# Fitting a nanobody to a bacterial CsbD family protein

This site on a bacterial CsbD family protein poses a mixed chemical problem. Its helices and loops place tryptophan, tyrosine and leucine among acidic side chains and glutamines, so a binder must cover greasy surface without leaving polar groups stripped of water and unpartnered.

Target sequence: MIKRTLTAIALSTALVSGVVYADGVWDQIEGNWTQFKGQVQDTWGELTDDEMDQIEGKRDQLVGIIQEKYGLAKEAAEQQVDEWAEKIGS

Starting nanobody (VHH) sequence: QVQLQESGGGLVQPGGSLRLSCAASGSTSGISMMGWYRQPPGKQREWVATIYRRGSEFYADSVKGRFAISRDNAKNTVYLQMNDLKPEDTAVYYCNAVKNRPDSWGQGTQVTVSS

Computed backbone of the complex, before any changes:
């Protein structure tokens, strides 16, 4: 049960079996944002539902909201978001 | 108000290990994030690692696989286990915590990796 949920989200076939683009994982996150919201909130528990709606699965929106919420420098927030997306895509 | 105290720094040979501690005291309820930064000699402070309240951990690329951040919630203490230390890891290491703005910062602990 739990494996199948993680596999369905983490194993986006567009990233593994096809042409791999840096933007491809974020296209999948944006297109399936309802499915990814819970994982984002599990990682960054202080993000509100309104902030999640603001993000809409877009990388730069998530980076900006994390910067503001947690006081992170842009580079730190970007590295964290990119590391998170890499784990989701693996 | 959150007070932070780092400890565990020192002099170590390349390839060695150190464990840094950061004890939080005061009004520690509601801390959402704790982390480590470092300032190498003559350089700007740079991010090293973060642990969020829900347990997610993140690392700068330069330390990934060598450093591990962890937390003991009962003690309000965050640790940084530093393995395979290199001369470029020489820096003053600072702990921070986020609850309300502005962030709380420790005074720093010196780590020197001498070749």
């Amino acid at each position: 049960m739990i494996k199948r949920t993680l596999t369905a989200i983490a194993l986006s076939t567009a990233l593994v079996s096809g042409v791999v683009y840096a933007d491809g994982v974020w296209d999948q996150i944006e297109g399936n944002w309802t499915q990814f919201k819970g994982q984002v909130q599990d990682t960054w528990g202080e993000l509100t539902d309104d902030e999640m709606d603001q993000i809409e699965g877009k990388r730069d929106q998530l980076v900006g909201i994390i910067q503001e919420k947690y006081g992170l420098a842009k580079e730190a927030a970007e590295q964290q978001v990119d590391e998170w997306a890499e784990k989701i895509g693996s | 108000q959150v007070q932070l105290q780092e400890s565990g720094g020192g002099l170590v040979q390349p390839g060695g290990s150190l464990r840094l501690s950061c004890a939080a005291s005061g009004s520690t309820s509601g801390i959402s994030m704790m982390g480590w930064y470092r300032q190498p000699p003559g350089k700007q402070r740079e991010w090293v690692a973060t642990i969020y309240r829900r347990g997610s951990e993140f690392y700068a690329d330069s330390v990934k696989g060598r450093f591990a951040i962890s937390r003991d919630n009962a003690k309000n203490t965050v640790y940084l286990q530093m393995n395979d230390l290199k001369p470029e890891d020489t820096a003053v290491y600072y702990c921070n915590a986020v609850k309300n703005r502005p962030d709380s910062w420790g005074q720093g602990t010196q780590v020197t990796v001498s070749s």

All structures and outcomes here come from comparing computer predictions of the interface, not from measurement. Numbering runs sequentially along each chain rather than by an antibody scheme. Every mutation is made in the binder, on the best design so far, called the reference.

## F58M

Q: Binder Phe58, in CDR2, lies against target Thr43, Trp44, Gln80, Glu83 and Trp84. Is F58M likely to improve, impair or maintain binding?

A: It likely impairs binding severely. No reliable binding arrangement emerges, which suggests that flexible methionine cannot replace a flat ring beside the tryptophans.

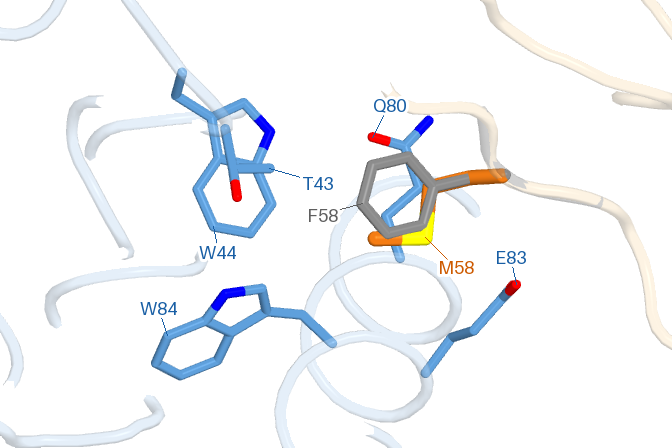
F58M overlaid on the reference pose, with the old side chain gray, the new one orange, and target Thr43, Trp44, Gln80, Glu83 and Trp84 blue. Each close-up shows one of several predicted models, with close polar atoms joined by dashes; the text goes by what most predictions agree on, which may be fewer bonds.

## S56A

Q: Binder Ser56, in CDR2, rests on target Thr43. Does the S56A variant bind more tightly than the reference?

A: Yes, it is predicted to bind more tightly, and it becomes the reference. Alanine keeps the same contact. Serine's hydroxyl has no hydrogen bond to the target, so removing it may make this position cheaper to bury.

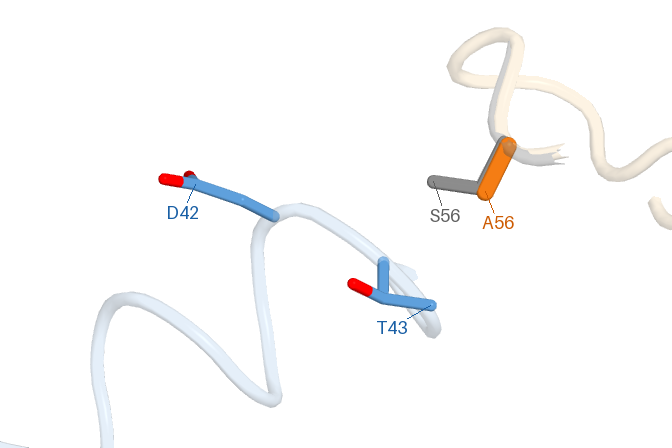
S56A beside target Asp42 and Thr43.

## R54H

Q: Binder Arg54, in CDR2, forms a salt bridge with target Asp42, touches Gly45 and hydrogen-bonds to the Gln41 backbone. Is R54H an improvement?

A: No, it is a large predicted step backward. Histidine, shorter and mostly neutral, only grazes target Asp42 and Gly45, and the missing salt bridge probably matters. Binder Glu57 also loses a backbone hydrogen bond to target Lys87, and binder Phe58 leaves target Trp84.

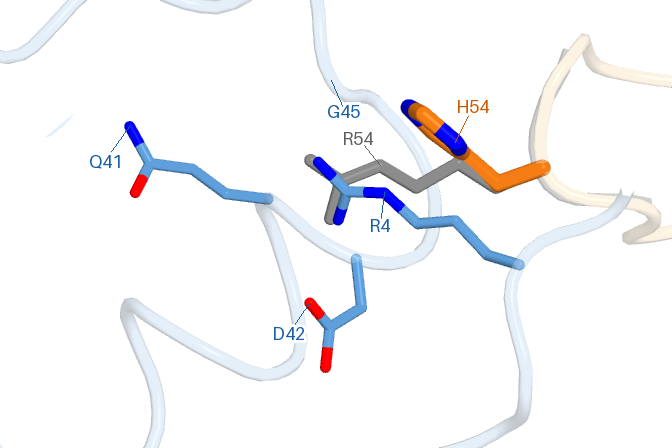
R54H, with the reference overlaid on the new pose, near target Arg4, Gln41, Asp42 and Gly45.

## Y52W and D103N

Q: Binder Tyr52, in CDR2, nestles against target Trp44, Tyr70 and Gln80, hydrogen-bonding to Trp44 and Gln80. Binder Asp103, in CDR3, skims target Tyr70 and Gly71. Do Y52W and D103N improve, impair or maintain binding?

A: They likely impair it greatly. Trp52 reaches target Leu72 and keeps the Gln80 bond, but not the Trp44 bond. Asn103 bonds to the backbone of target Tyr70 and Gly71. Binder Met33 loses its packing, perhaps crowded out by the larger ring.

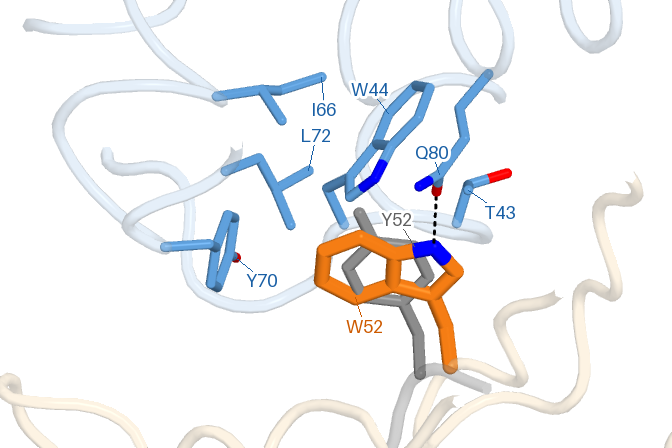
Y52W among target Trp44, Tyr70, Leu72 and Gln80.

## Y52I and R54K

Q: Binder Tyr52 bonds to target Trp44 and Gln80, while binder Arg54 pairs with target Asp42. Does Y52I with R54K give tighter binding?

A: No, predicted binding is far weaker, with no dependable placement on the target. Lysine retains the charge, whereas isoleucine has neither ring nor hydroxyl, making Y52I the likelier cause.

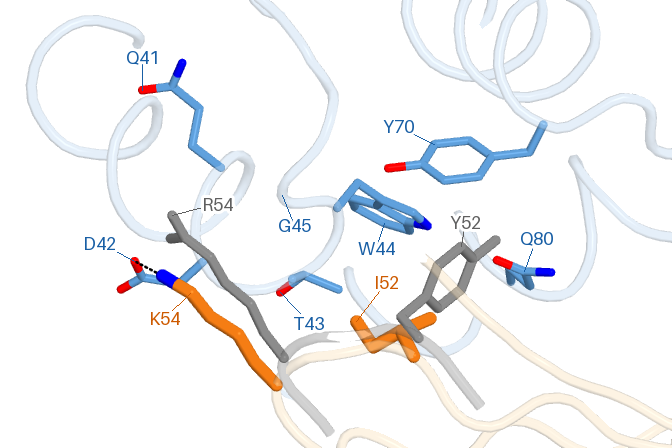
Y52I and R54K near target Asp42, Trp44, Tyr70 and Gln80.

## Y52F and F58L

Q: Binder Tyr52 and Phe58 both press against target Trp44 and Gln80. Is Y52F with F58L an improvement?

A: No, the prediction is a major setback, and the complex is uncertain. The lost hydroxyl at 52, the lost ring at 58, or both could be responsible.

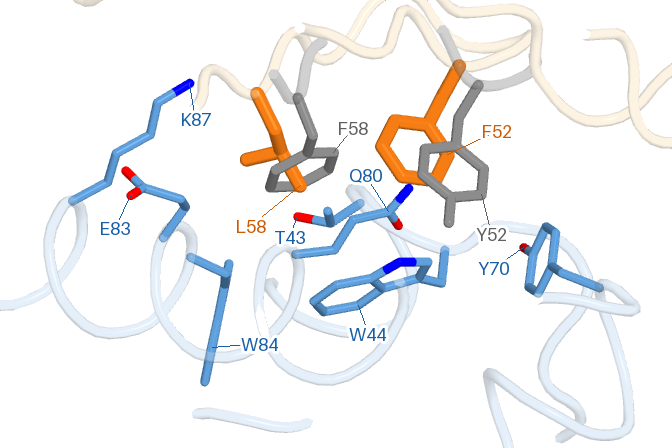
Y52F and F58L near target Trp44, Tyr70, Gln80 and Trp84.

## T50Y and F58Y

Q: Binder Thr50, in CDR2, hydrogen-bonds to target Gln80, which binder Phe58 also touches. What should T50Y with F58Y do to binding?

A: It likely impairs binding badly. No trustworthy structure results, but enlarging two side chains around the same glutamine may overcrowd it.

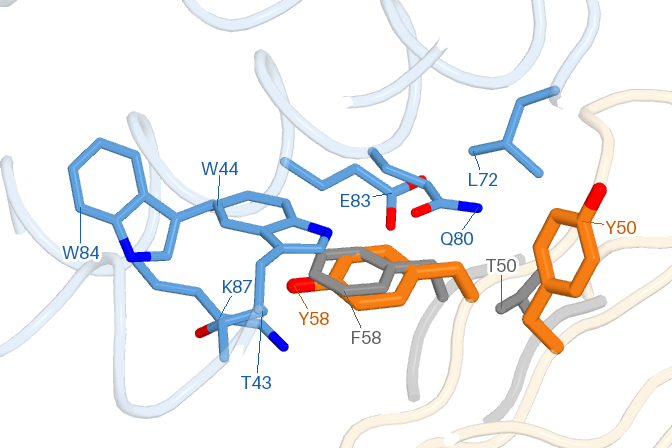
T50Y and F58Y near target Trp44, Leu72, Gln80 and Trp84.

## Y52N and R54K

Q: Binder Tyr52 spans target Trp44, Tyr70 and Gln80, and binder Arg54 meets target Gln41, Asp42 and Gly45. Does Y52N with R54K bind more tightly?

A: No, binding is expected to be much weaker, and the binder finds no convincing position. Asparagine can form hydrogen bonds but may be too short to reach tyrosine's partners, though its effect is not isolated.

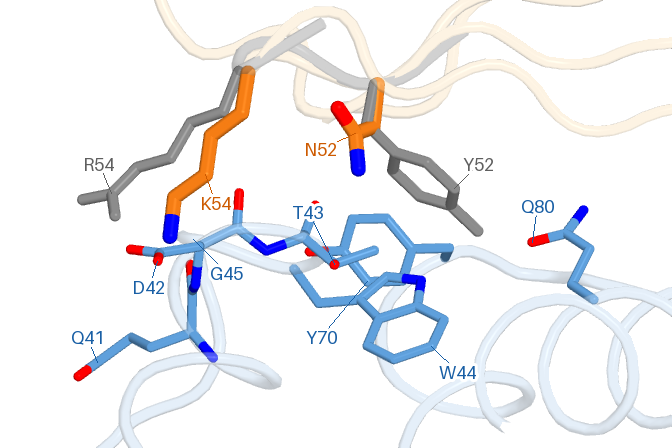
Y52N and R54K overlaid on the reference pose, near target Asp42, Trp44, Tyr70 and Gln80.

## M33F

Q: Binder Met33, in CDR1, leans on target Tyr70 and Leu72. Is M33F an improvement?

A: No, it is computed to be far worse. Phenylalanine touches the same residues, but binder Val98 loses contact with target Tyr70. A rigid ring may fit this shared space less well than a flexible chain.

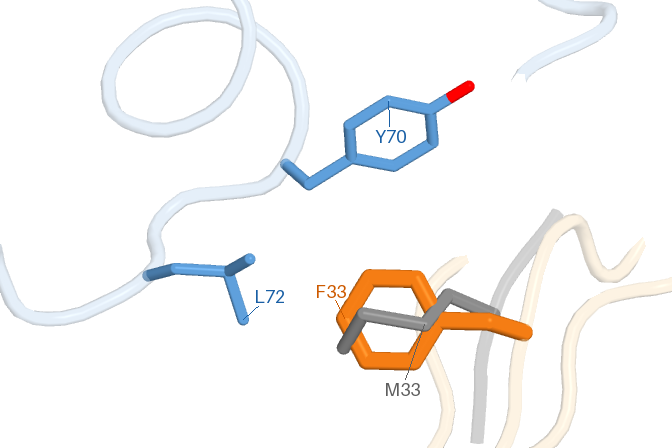
M33F beside target Tyr70 and Leu72.

## Y59F

Q: Binder Tyr59, in CDR2, only brushes target Gln79 and Glu83. Does Y59F improve, impair or maintain binding?

A: It likely maintains binding, and the reference stays. Phenylalanine makes the same faint contacts, so the hydroxyl seems to contribute little.

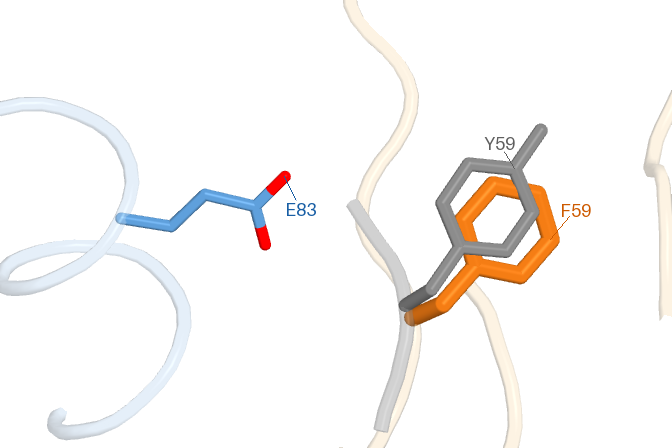
Y59F beside target Glu83.

## Y52H and V98Y

Q: Binder Tyr52 bonds to target Trp44 and Gln80, and binder Val98, in CDR3, touches target Tyr70. Does Y52H with V98Y bind more tightly?

A: No, modelled binding is far weaker. His52 keeps the bond to target Gln80 but loses the one to Trp44, a plausible cause. Binder Arg54 and Ala56 also shed some packing. New hydrogen bonds from binder Tyr98 and Arg101 to the target backbone, at Lys69 and Glu68 respectively, do not compensate.

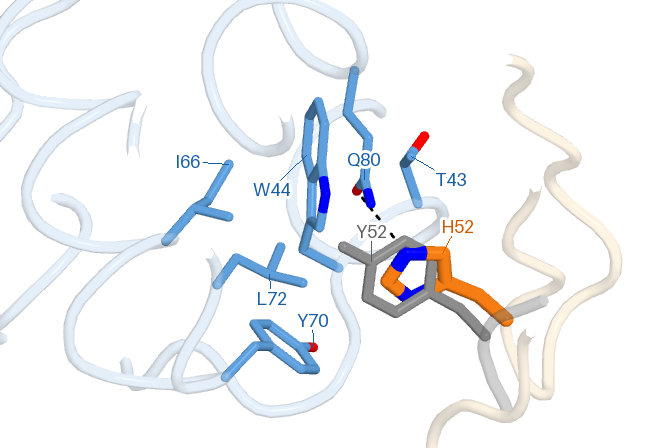
Y52H among target Trp44, Tyr70 and Gln80.

## S32D and R101K

Q: Binder Ser32, in CDR1, sits against target Glu46, and binder Arg101, in CDR3, grazes target Glu68. Is S32D with R101K an improvement?

A: No, it is a predicted step backward. Asp32 gains a hydrogen bond to target Tyr70, and Lys101 gains one to the backbone of target Glu68. However, Asp32 puts negative charge beside target Glu46, and that repulsion probably outweighs the gains.

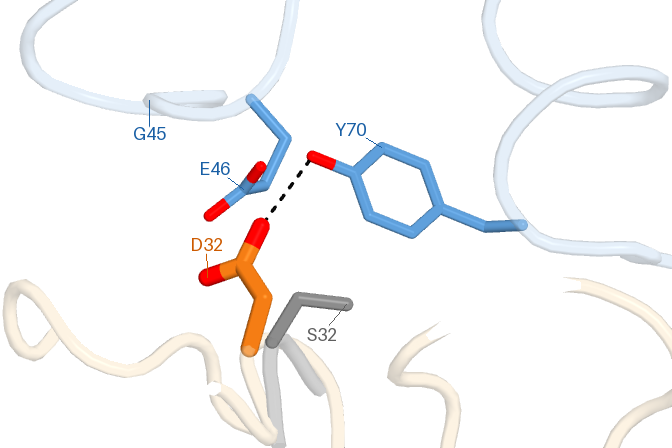
S32D near target Gly45, Glu46 and Tyr70.

## Y52R

Q: Binder Tyr52 sets its ring against target Trp44, Tyr70 and Gln80. Does Y52R improve, impair or maintain binding?

A: It likely impairs binding sharply, leaving no credible docking. Although the site is acidic, this spot apparently suits a neutral ring better than a long, charged chain.

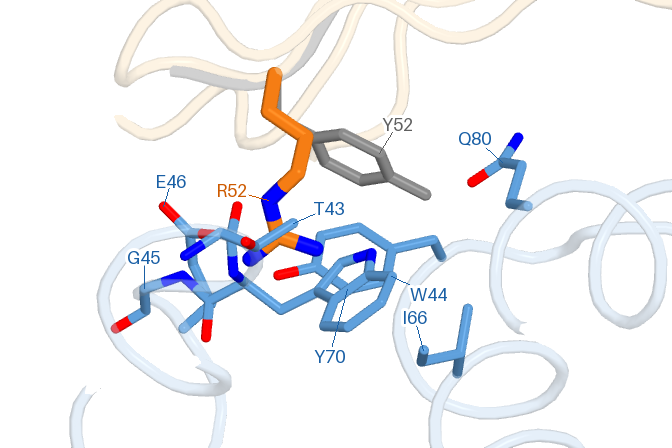
Y52R overlaid on the reference pose, near target Trp44, Glu46, Tyr70 and Gln80.

## R54S and F58W

Q: Binder Arg54 pairs with target Asp42, and binder Phe58 covers the patch around target Trp44 and Trp84. Does R54S with F58W bind more tightly?

A: No, predicted binding is essentially unchanged, and neither mutation is kept. Ser54 trades the salt bridge for a bond to the backbone of target Thr43. Trp58 preserves the ring's packing and adds a hydrogen bond to target Glu83. Elsewhere, the binder gains bonds to target Gln79 but loses contacts with Leu72 and Lys87, so gains and losses may cancel.

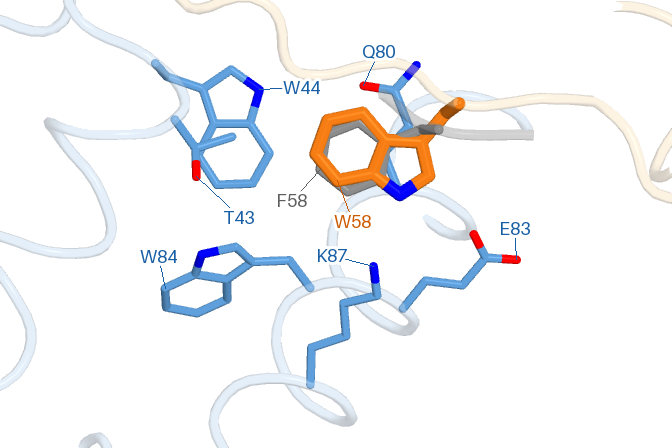
F58W among target Trp44, Gln80, Glu83 and Trp84.

## Y52H

Q: Binder Tyr52 offers both packing and hydrogen bonds to target Trp44 and Gln80. Is Y52H alone an improvement?

A: No, it is a large predicted loss, with no well-defined complex. The mutation is thus harmful without V98Y, perhaps because the smaller ring cannot bridge both partners.

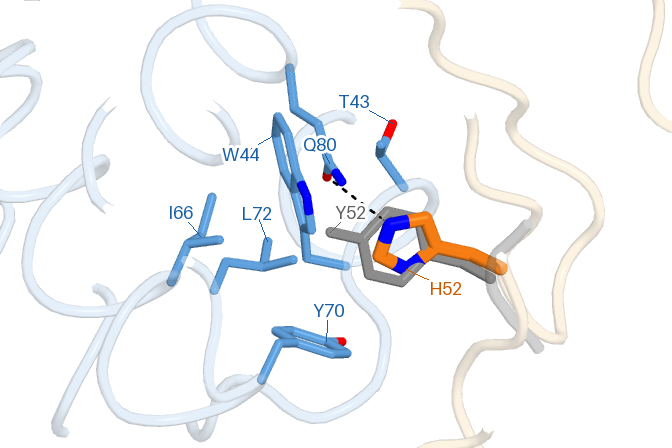
Y52H near target Trp44, Ile66, Tyr70 and Gln80.

## R54L

Q: Binder Arg54 lies along target Asp42 and Gly45, pairing with the acid. Does R54L improve, impair or maintain binding?

A: It likely impairs binding heavily, and the binder's placement is unresolved. Leucine offers neither charge nor side-chain hydrogen bonds, presumably a poor match for this polar edge.

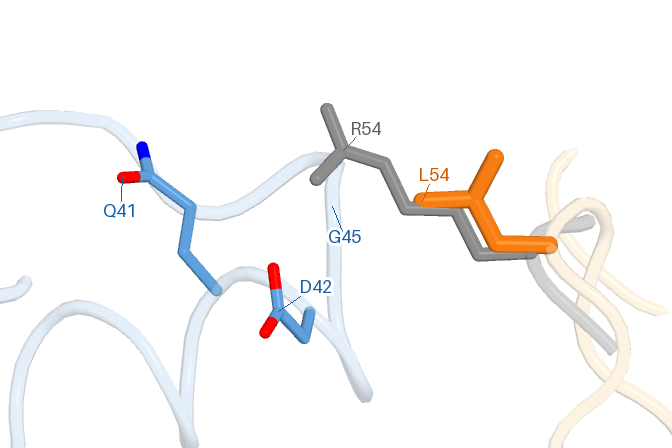
R54L overlaid on the reference pose, near target Gln41, Asp42 and Gly45.

## F58L and R101Q

Q: Binder Phe58 reaches from target Thr43 and Trp44 to Gln80, Glu83 and Trp84, while binder Arg101 skims target Glu68. Does F58L with R101Q bind more tightly?

A: No, computed binding is much weaker. Leu58 misses target Thr43 and Trp44, and binder Arg54 loses its salt bridge. Gln101 remains peripheral, so losing the ring is the more plausible cause.

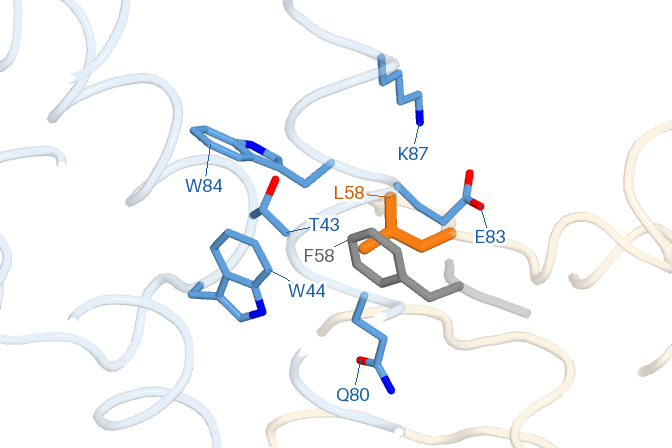
F58L among target Thr43, Trp44, Gln80, Glu83 and Trp84.

## M34T and R54K

Q: Binder Met34, in CDR1, makes no lasting contact with the target, while binder Arg54 engages target Gln41, Asp42 and Gly45. Is M34T with R54K an improvement?

A: Yes, it is a predicted improvement, and both mutations join S56A in the reference. Lys54 keeps the packing and the salt bridge to target Asp42 but drops the Gln41 backbone bond. Thr34 stays out of the interface. These contacts do not explain the gain, and neither mutation can be credited alone.

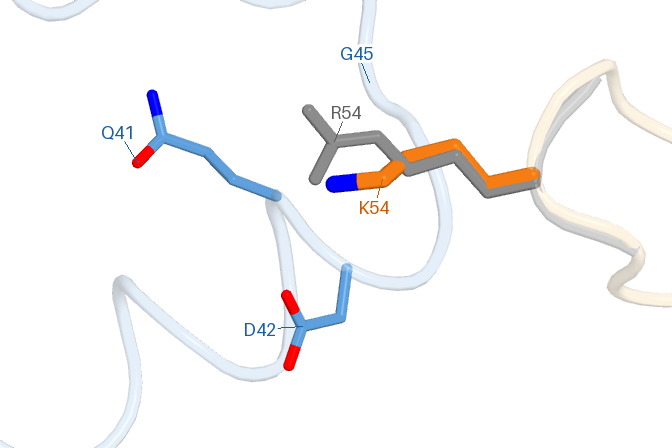
R54K beside target Gln41, Asp42 and Gly45.

## Y52F and F58Y

Q: Binder Tyr52 hydrogen-bonds to target Trp44 and Gln80, and binder Phe58 rests against both. Do Y52F and F58Y improve, impair or maintain binding?

A: They likely impair it severely, and no reliable arrangement emerges. Both rings remain, so hydroxyl placement appears to matter, whether through its removal at 52, its addition at 58, or both.

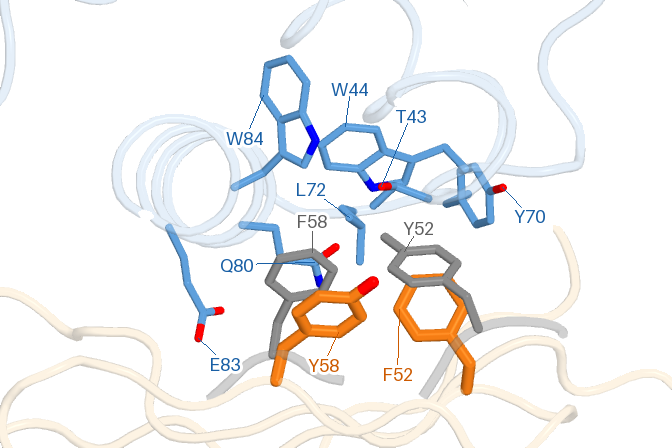
Y52F and F58Y near target Trp44, Tyr70, Gln80 and Trp84.

## The resulting design

The best design carries M34T, R54K and S56A. It is predicted to bind far better than the starting nanobody, with a confidently modelled interface.

Final sequence: QVQLQESGGGLVQPGGSLRLSCAASGSTSGISMTGWYRQPPGKQREWVATIYRKGAEFYADSVKGRFAISRDNAKNTVYLQMNDLKPEDTAVYYCNAVKNRPDSWGQGTQVTVSS

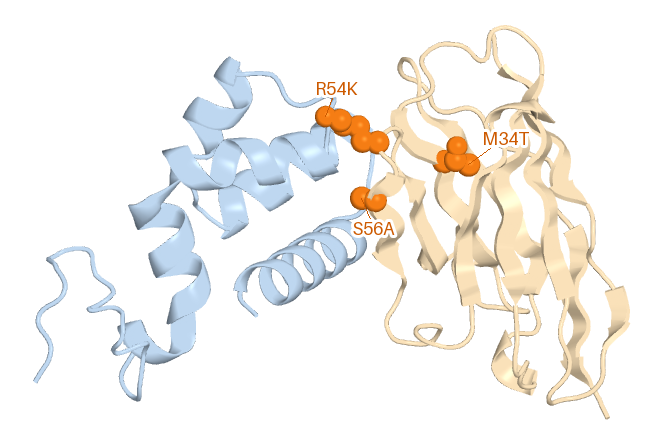
The whole complex, with the target pale blue, the binder pale orange, and the M34T, R54K and S56A side chains as orange spheres.

## What this target wants from a binder

The predictions favor an aromatic core in CDR2, built around target Trp44 and Gln80. Binder Tyr52 supplies a ring and hydrogen bonds to both, and every variant replacing it fares far worse. Position 58 favors phenylalanine, with tryptophan tolerated alongside R54S. Binder Trp47 and Thr50 add further contacts with target Gln80.

Around that core, the predictions favor positive charges facing acids: binder Arg53, Lys54 and Lys64 pair with target Glu46, Asp42 and Glu83, respectively. Lysine or arginine suits position 54, although serine breaks even in the company of F58W. Small, nonpolar alanine is preferred to serine at 56, and binder Met33 and Val98 together cover target Tyr70.

The predictions argue against nonaromatic residues at 58, histidine or leucine at 54, and phenylalanine at 33. Less certainly, because the evidence comes from paired mutations, they also disfavor tyrosine at 50 or 58 and an acid at 32 beside target Glu46.